The target is translation initiation factor 6 from Sulfurisphaera tokodaii.

Target sequence: MIIDKLTIFGTDNIGIYIFTNDKYTIVPKNLDVETIQKIQETFKTEIIQTTIAKSFLIGIFVAGNNNVILLPRNVDDEEVKKIKDIARDVRVEILDIRPTALGNIILTNSYGALIYPELSSIEFKKIKESLQIDNIEKGSIANIITVGSVGVITDKAGLVHIDTTEEELDKLSKLFRVKIDTGTVNFGSAFIHSGLIANRNGVLVGSATTGPEILRIQRAFSD

Starting minibinder: SEKEKDEKLKKGIAGSLVLVAILMNTKDKKKIKEAIEYLDKLIEESKKRSPEVKEFVTGEAEKLKEVLLN

Modelled complex:
């Protein structure tokens, strides 16, 4: 298990720029070679350099797990083609719902999903059909309804908002079928997704993340 | 230094994404207006920088405004 620090475009909020699963990592254009190399060495995946909706905010617009990459309705055709040409071992689907910040509203691994609750029944059904997961619910984490902003969950482990109760953690662990812990990133932020990216091989955290925070992250993601 | 000013503008954009996540949770129209005004300020400051920095800041700030308005 590799745990390392990263700064992207001068910021510690690295998760807003990156999507990863165990097979592919999507990053913005114009990252330097050293940054790409660190990302590749940490996650041990193929790297896809692109924009999403002509934006570098990959982690905000993209959601998914080891089975599917979900792209927002405003994605460009050329961006979709680029992703599909490389990511041949996962489904790549455009999710036709009104919200486009899929990374903020969908928290998922291969076994379960927690979804932003202020969606219509039709929108929820579209997400469920795209994920092809039976263990899917609407809800919140620590009273925050942008559930994807406050958690990172893999097929092996997860970390969520520091104020998540033990009762909530128990429910989340059953939903996602992995052990889930609480923590902070970047010197006290509870918005885990903004400062942490993880897959089965490694974790990258924003450079402001402290030693005690890293120790807790290591306990959460290492078995 | 000019490099420090450029990095500060980039950090402003990244910090605004955390704010977007919070504002979606609260749905507070006053805070959304304040966030849009902040993003417009970043766009204006970027006009004083290189074309690369101007394009980066303007492009990302406009996308954040779209997220806040949808």
């Amino acid at each position: 298990m590799i745990i390392d620090k990263l700064t992207i475009f001068g910021t510690d909020n690295i998760g807003i720029y990156i999507f990863t699963n165990d097979k592919y990592t999507i990053v913005p254009k114009n990252l330097d070679v050293e940054t790409i190399q660190k990302i590749q060495e940490t996650f041990k995946t193929e790297i896809i350099q692109t924009t999403i909706a002509k934006s570098f905010l990959i982690g905000i617009f993209v959601a998914g797990n080891n089975n599917v990459i979900l792209l927002p309705r405003n994605v460009d055709d050329e961006e979709v083609k680029k992703i599909k040409d490389i990511a041949r071992d996962v489904r790549v689907e455009i999710l036709d719902i009104r919200p486009t910040a899929l990374g903020n509203i969908i928290l998922t691994n291969s076994y379960g999903a927690l979804i932003y609750p202020e969606l219509s029944s039709i929108e929820f059904k579209k997400i469920k059909e795209s994920l092809q997961i039976d263990n899917i619910e609407k809800g919140s984490i620590a009273n925050i309804i942008t559930v994807g902003s406050v958690g990172v969950i893999t097929d092996k482990a997860g970390l969520v908002h520091i104020d998540t109760t033990e009762e909530e953690l128990d429910k989340l662990s059953k939903l996602f079928r992995v052990k889930i812990d609480t923590g902070t990133v970047n010197f006290g932020s509870a918005f885990i997704h903004s400062g942490l990216i993880a897959n089965r091989n490694g974790v990258l955290v924003g450079s402001a993340t402290t030693g005690p925070e890293i120790l807790r992250i290591q306990r959460a993601f290492s078995d | 230094s000019e490099k420090e000013k450029d990095e500060k503008l980039k950090k402003g954009i990244a910090g605004s994404l955390v704010l977007v996540a919070i504002l979606m949770n609260t749905k507070d129209k006053k805070k959304i207006k304040e966030a849009i005004e902040y993003l417009d300020k970043l766009i204006e400051e970027s006009k004083k920088r290189s074309p690369e920095v101007k394009e980066f800041v303007t492009g990302e700030a406009e996308k954040l405004k779209e997220v806040l308005l949808n």

Every structure, gain, loss and tie described here is computed rather than measured.

The first step makes Glu7Gln in helix 1 of the starting binder, our initial reference. Glu7 only grazes target Phe9 and Gly10. Predicted affinity holds about level. Gln7 hydrogen-bonds to the Gly10 backbone, apparently to little benefit, and the reference stays.

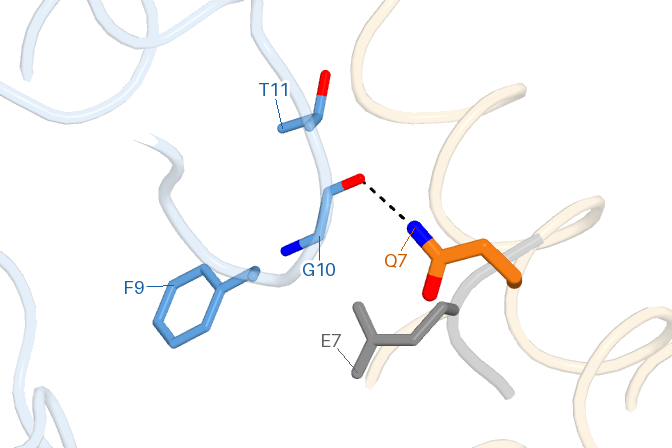
Glu7Gln near target Phe9, Gly10 and Thr11, with the old side chain gray, the new one orange and target residues blue. Throughout, dashed lines are the polar contacts of just the one model drawn; the text goes by what most predictions agree on, which may be fewer bonds.

Phe56Val+Lys63Leu alters helix 3, where binder Phe56 rests against the target's Phe9 and Phe56, and Lys63 hydrogen-bonds to the backbone of target Ala53. The pair is predicted to destabilize the complex. No reliable pose emerges, so neither the smaller side chain nor the missing hydrogen-bond donor can be singled out.

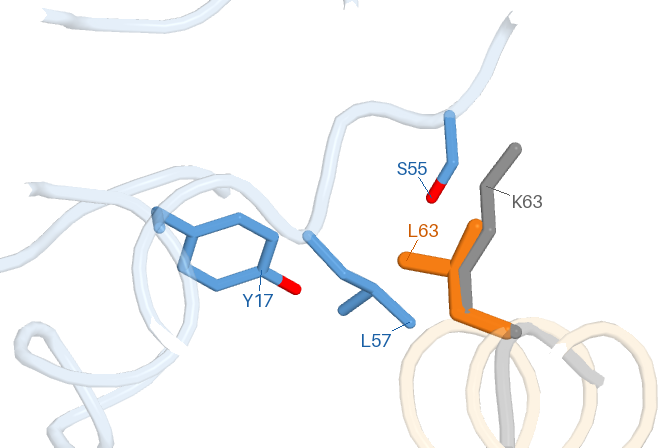
Lys63Leu near target Tyr17, Ser55 and Leu57, with the old binder overlaid on the new pose.

Asn25Trp replaces a helix 1 residue that touches target Ile144 and Ile145 and hydrogen-bonds to the latter's backbone. Predicted affinity falls. The new pose is uncertain, but a bulky indole may be a poor substitute for a small amide against this loop.

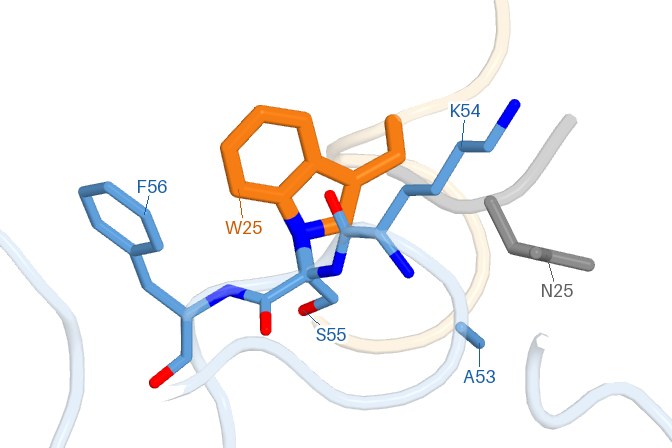
Asn25Trp near target Ala53, Lys54, Ser55 and Phe56, with the old binder overlaid on the new pose.

Lys27Gln changes a binder loop residue that forms a salt bridge with target Glu118. The mutation is predicted to diminish binding. Its contacts cannot be assigned confidently, though loss of the charge pair is a plausible cause.

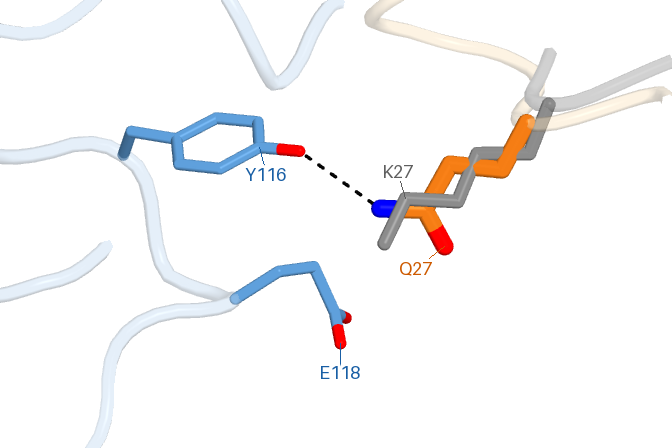
Lys27Gln beside target Tyr116 and Glu118.

Glu7Leu+Lys11Ser changes two helix 1 residues: Glu7, at the fringe of target Phe9 and Gly10, and Lys11, which lies against Gly10. The variant is inferior by the score. Without a trustworthy pose, the cause remains open.

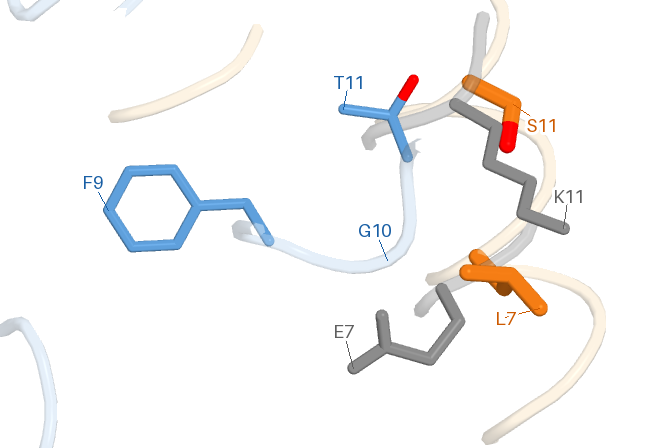
Glu7Leu+Lys11Ser beside target Phe9, Gly10 and Thr11.

Met24Ala shortens a helix 1 side chain that contacts target Thr146. Predicted affinity is about unchanged. The methionine may contribute little, although the variant's placement is uncertain.

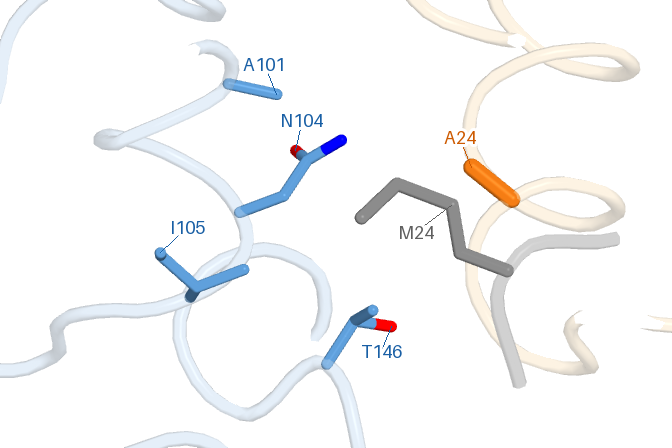
Met24Ala among target Ala101, Asn104, Ile105 and Thr146.

Asn25Ile, again made on the starting design, revisits the residue that meets target Ile144 and the Ile145 backbone. It is predicted to destabilize the complex, and gives no dependable pose. Both isoleucine and tryptophan lose ground here, suggesting that this loop needs a compact polar partner despite its hydrophobic side chains.

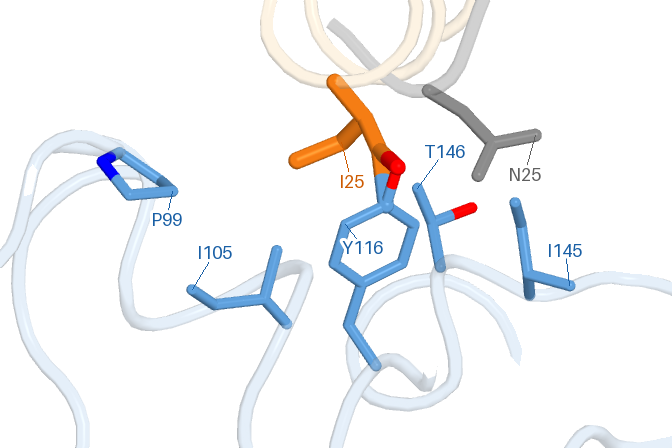
Asn25Ile near target Tyr116, Ile145 and Thr146, with the old binder overlaid on the new pose.

Glu7Gln+Glu60Ser combines the mutation near target Gly10 with one in helix 3. Glu60 lies against target Ser55 and Phe56, hydrogen-bonding to the serine and to the phenylalanine's backbone. Predicted affinity rises sharply, and this variant becomes the reference.

Ser60 keeps those hydrogen bonds and touches target Leu57, while Gln7 hardly reaches Gly10. The backbones of binder Ala14 and Leu17 also gain hydrogen bonds to target Asn13 and Asn104, respectively. Serine may satisfy the loop without forcing a long, charged side chain into the interface. Since Glu7Gln alone is neutral, Glu60Ser is the likely driver, though the two could cooperate.

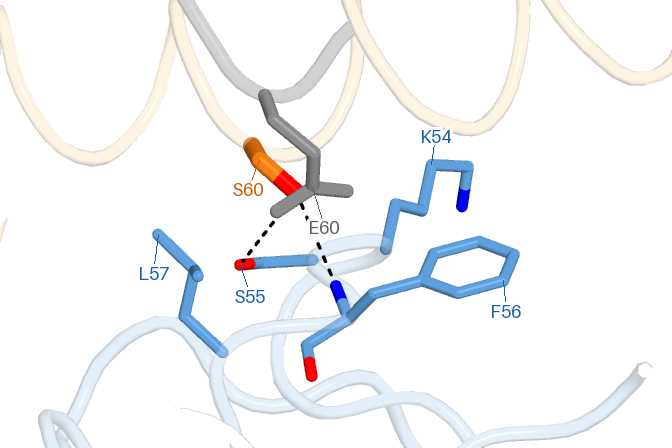
Glu60Ser against target Lys54, Ser55, Phe56 and Leu57.

Phe56Gln replaces the binder ring that now sits among target Phe9, Tyr17 and Phe56. The mutation is predicted to boost binding slightly and is carried forward. Gln56 loses Tyr17 but still contacts both phenylalanines, so this aromatic patch apparently does not require an aromatic partner. Glutamine can offer its methylene groups to the rings while leaving its amide to water.

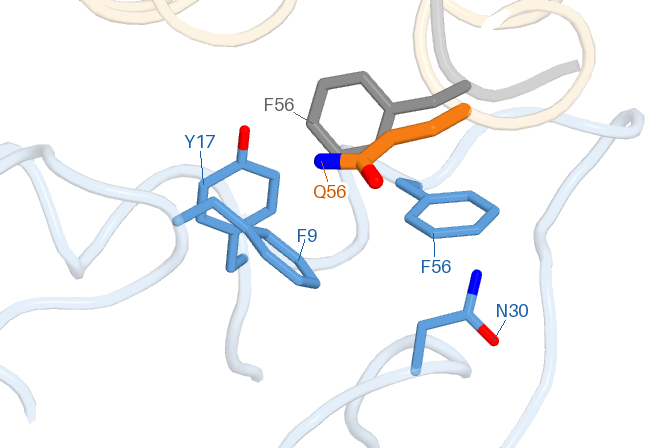
Phe56Gln among target Phe9, Tyr17, Asn30 and Phe56.

Leu17Ala trims a helix 1 residue that touches target Ile16, Ile60, Ser149, His193 and Ser194. The result is slightly superior by the score and becomes the reference. Ala17 nestles against target Ile16, Leu57 and Ile60. Binder Lys10, Val18 and Ile22 pick up target Phe9, Asn13 and Phe191, respectively, although the backbone hydrogen bonds to Asn13 and Asn104 disappear. A methyl group may let the helix settle more comfortably on this hydrophobic surface.

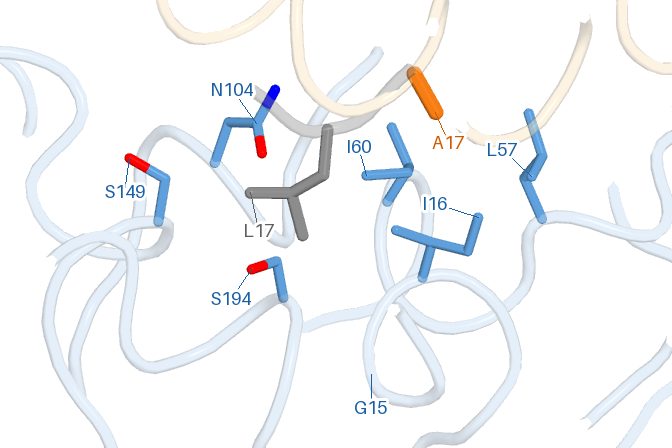
Leu17Ala among target Ile16, Leu57, Ile60, Asn104, Ser149 and Ser194.

Ser60Thr adds a methyl group to the residue that hydrogen-bonds to target Ser55 and the Phe56 backbone. Predicted affinity barely moves, so serine stays. Thr60 retains the backbone bond and the contact with target Leu57 but loses the bond to Ser55. Either small hydroxyl residue seems to fit.

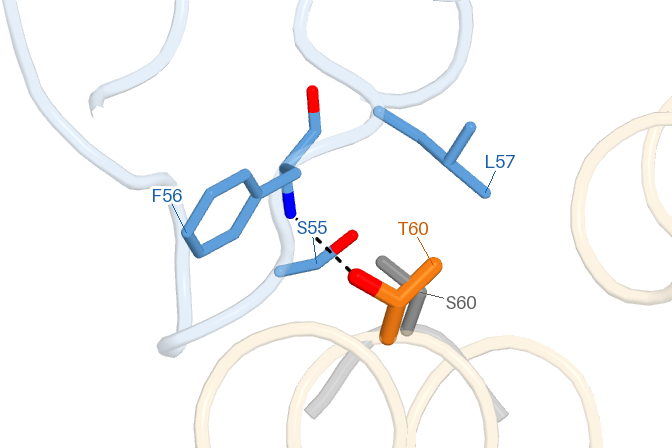
Ser60Thr against target Ser55, Phe56 and Leu57.

Gly59Tyr+Lys63Leu acts on helix 3. Gly59 scarcely meets target Lys54 and Ser55, whereas Lys63 contacts target Ala53, Ser55 and Phe61 and hydrogen-bonds to the Ala53 backbone. The pair ties with the reference by the score and is set aside. Tyr59 leans on Lys54, and Leu63 keeps Ala53 and Phe61 without the hydrogen bond. That bond may be dispensable, or the tyrosine may compensate for it.

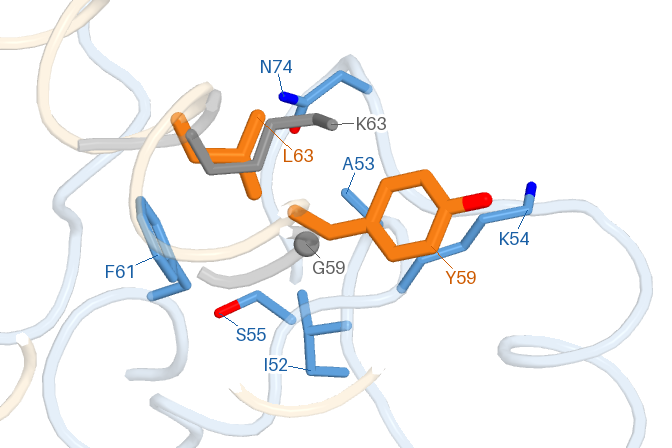
Gly59Tyr+Lys63Leu near target Ala53, Lys54, Ser55 and Phe61.

Met24Ala+Gln56Glu changes the methionine lying on target Asn104 and Thr146 and the glutamine lying on target Phe9 and Phe56. Predicted stability is much the same, and neither mutation is kept. Ala24 makes only glancing contact and Glu56 holds just Phe56. New hydrogen bonds, from binder Gln7 to the target Phe9 backbone and from binder Asn70 to target Arg98, may offset the lost packing.

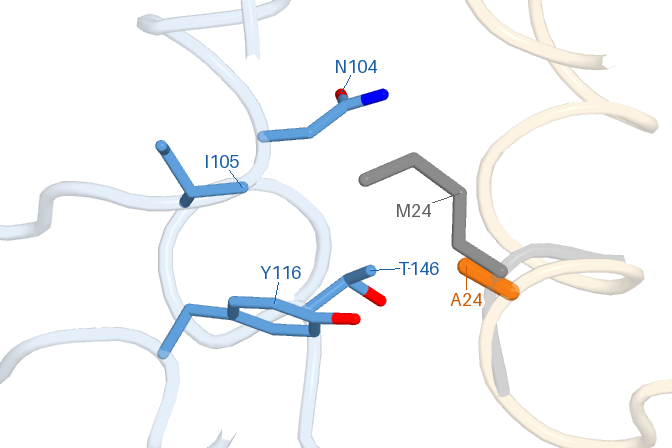
Met24Ala near target Asn104, Ile105, Tyr116 and Thr146.

Glu55Trp+Gln56Val alters neighbors in helix 3: Glu55 forms a salt bridge with target Lys29, and Gln56 touches target Phe9 and Phe56. Together they are predicted to diminish binding. Trp55 trades the salt bridge for contact with target Asn30 and Phe56, while Val56 still reaches both rings. The lost charge pair could matter, as could valine's low helix propensity. Both variants containing Val56 fare worse, but neither isolates it.

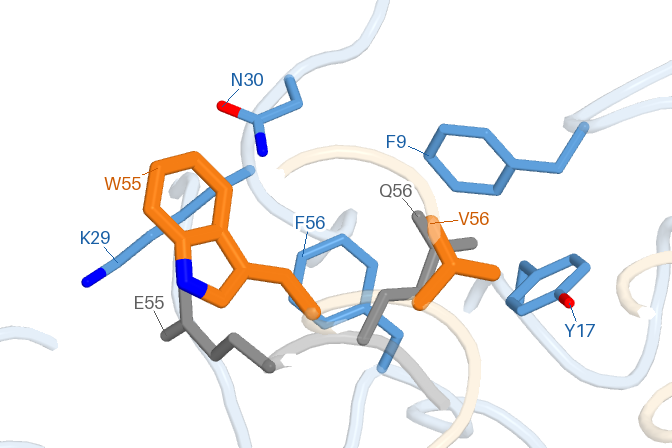
Glu55Trp+Gln56Val among target Phe9, Lys29, Asn30 and Phe56.

Asn25Thr swaps a residue that now touches target Ile144 and hydrogen-bonds to Thr146 and to the backbones of Ile145 and Thr146. The effect on predicted binding is negligible, and asparagine remains. Thr25 preserves these bonds and adds packing against Ile145. Set beside tryptophan and isoleucine, this supports the idea that small size and hydrogen bonding matter together here.

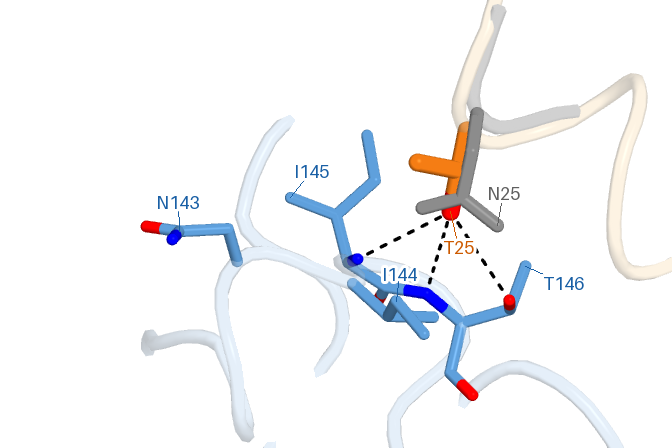
Asn25Thr along target Asn143, Ile144, Ile145 and Thr146.

Lys10Tyr puts a ring on helix 1 where lysine contacts target Phe9. Predicted affinity stays level, leaving the reference in place. Tyr10 reaches both Phe9 and Phe56 of the target, but losses elsewhere, including the salt bridge from binder Glu55 to target Lys29, may cancel the benefit.

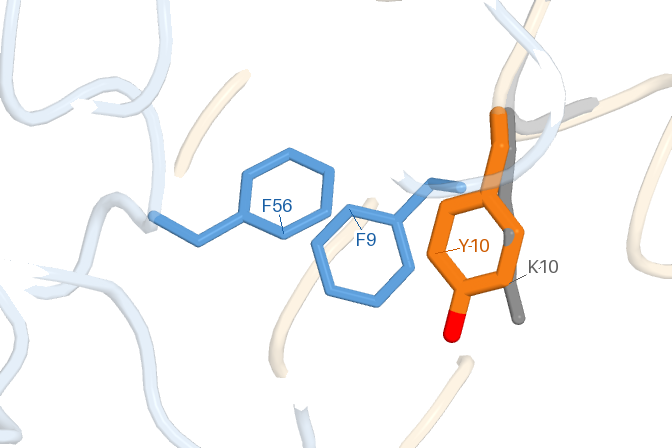
Lys10Tyr beside target Phe9 and Phe56.

Gln7Tyr enlarges a residue that only brushes target Gly10. The variant is comparable by the score and is not adopted. Tyr7 lies against target Phe9 and Gly10, perhaps too near the rim of the interface for the added contact to count.

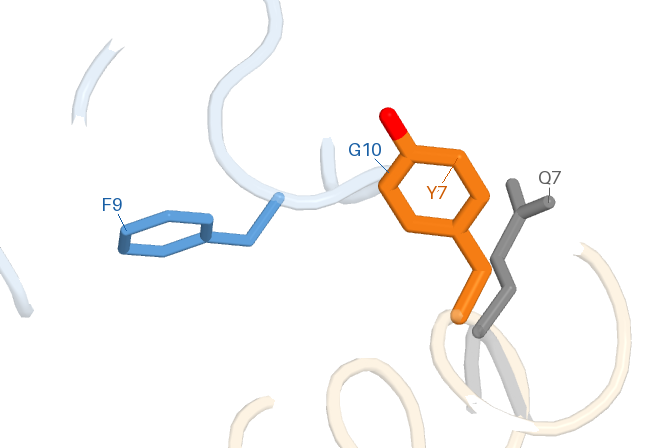
Gln7Tyr beside target Phe9 and Gly10.

Asn70Tyr changes the binder's C-terminal residue, which rests on target Arg98. The complex is predicted to be about as stable as before, and the reference stands. Tyr70 extends its contact to target Pro99, but a chain end may be too mobile to profit.

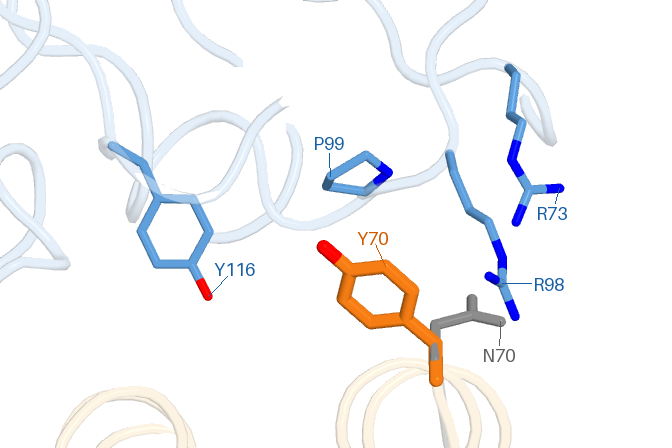
Asn70Tyr near target Arg73, Arg98, Pro99 and Tyr116.

The best design overall carries Glu7Gln+Leu17Ala+Phe56Gln+Glu60Ser. It is far superior to the start by the score, and its interface is modelled with confidence.

Final sequence: SEKEKDQKLKKGIAGSAVLVAILMNTKDKKKIKEAIEYLDKLIEESKKRSPEVKEQVTGSAEKLKEVLLN

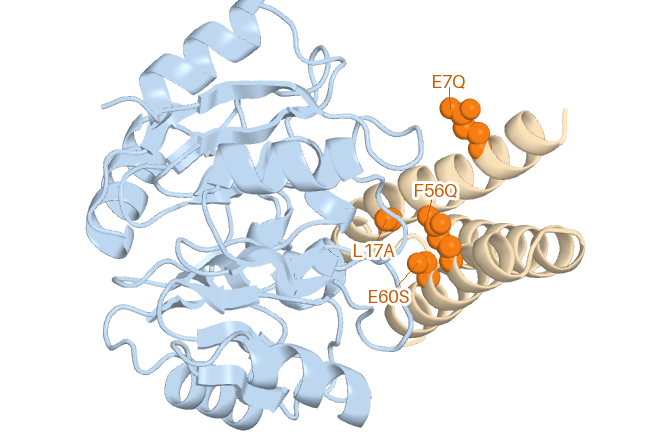
The final complex, with the target pale blue, the binder pale orange and the side chains that differ from the start as orange spheres.

The predictions favor a binder that presents helices 1 and 3 with small residues near target Leu57. Binder position 60 appears to matter most among the gains, preferring serine or threonine to glutamate for hydrogen bonding to the loop around target Phe56. At position 17, alanine has a slight edge over leucine against target Ile16 and Ile60. Position 25 favors asparagine or threonine to engage the backbone of target Ile145 and Thr146, and position 27 favors lysine opposite target Glu118. Glutamine suffices at position 56 against the target's aromatic patch. Binder Leu64 and Val67 supply hydrophobic contact with target Leu57 and Phe61, though neither is varied here.

The predictions argue against tryptophan or isoleucine at binder position 25, neutralizing Lys27, and the pairs Glu7Leu+Lys11Ser, Phe56Val+Lys63Leu and Glu55Trp+Gln56Val. Tyrosine at position 7, 10 or 70 adds contact without raising predicted affinity, so this target seems to reward close fit and well-placed polar groups more than extra bulk.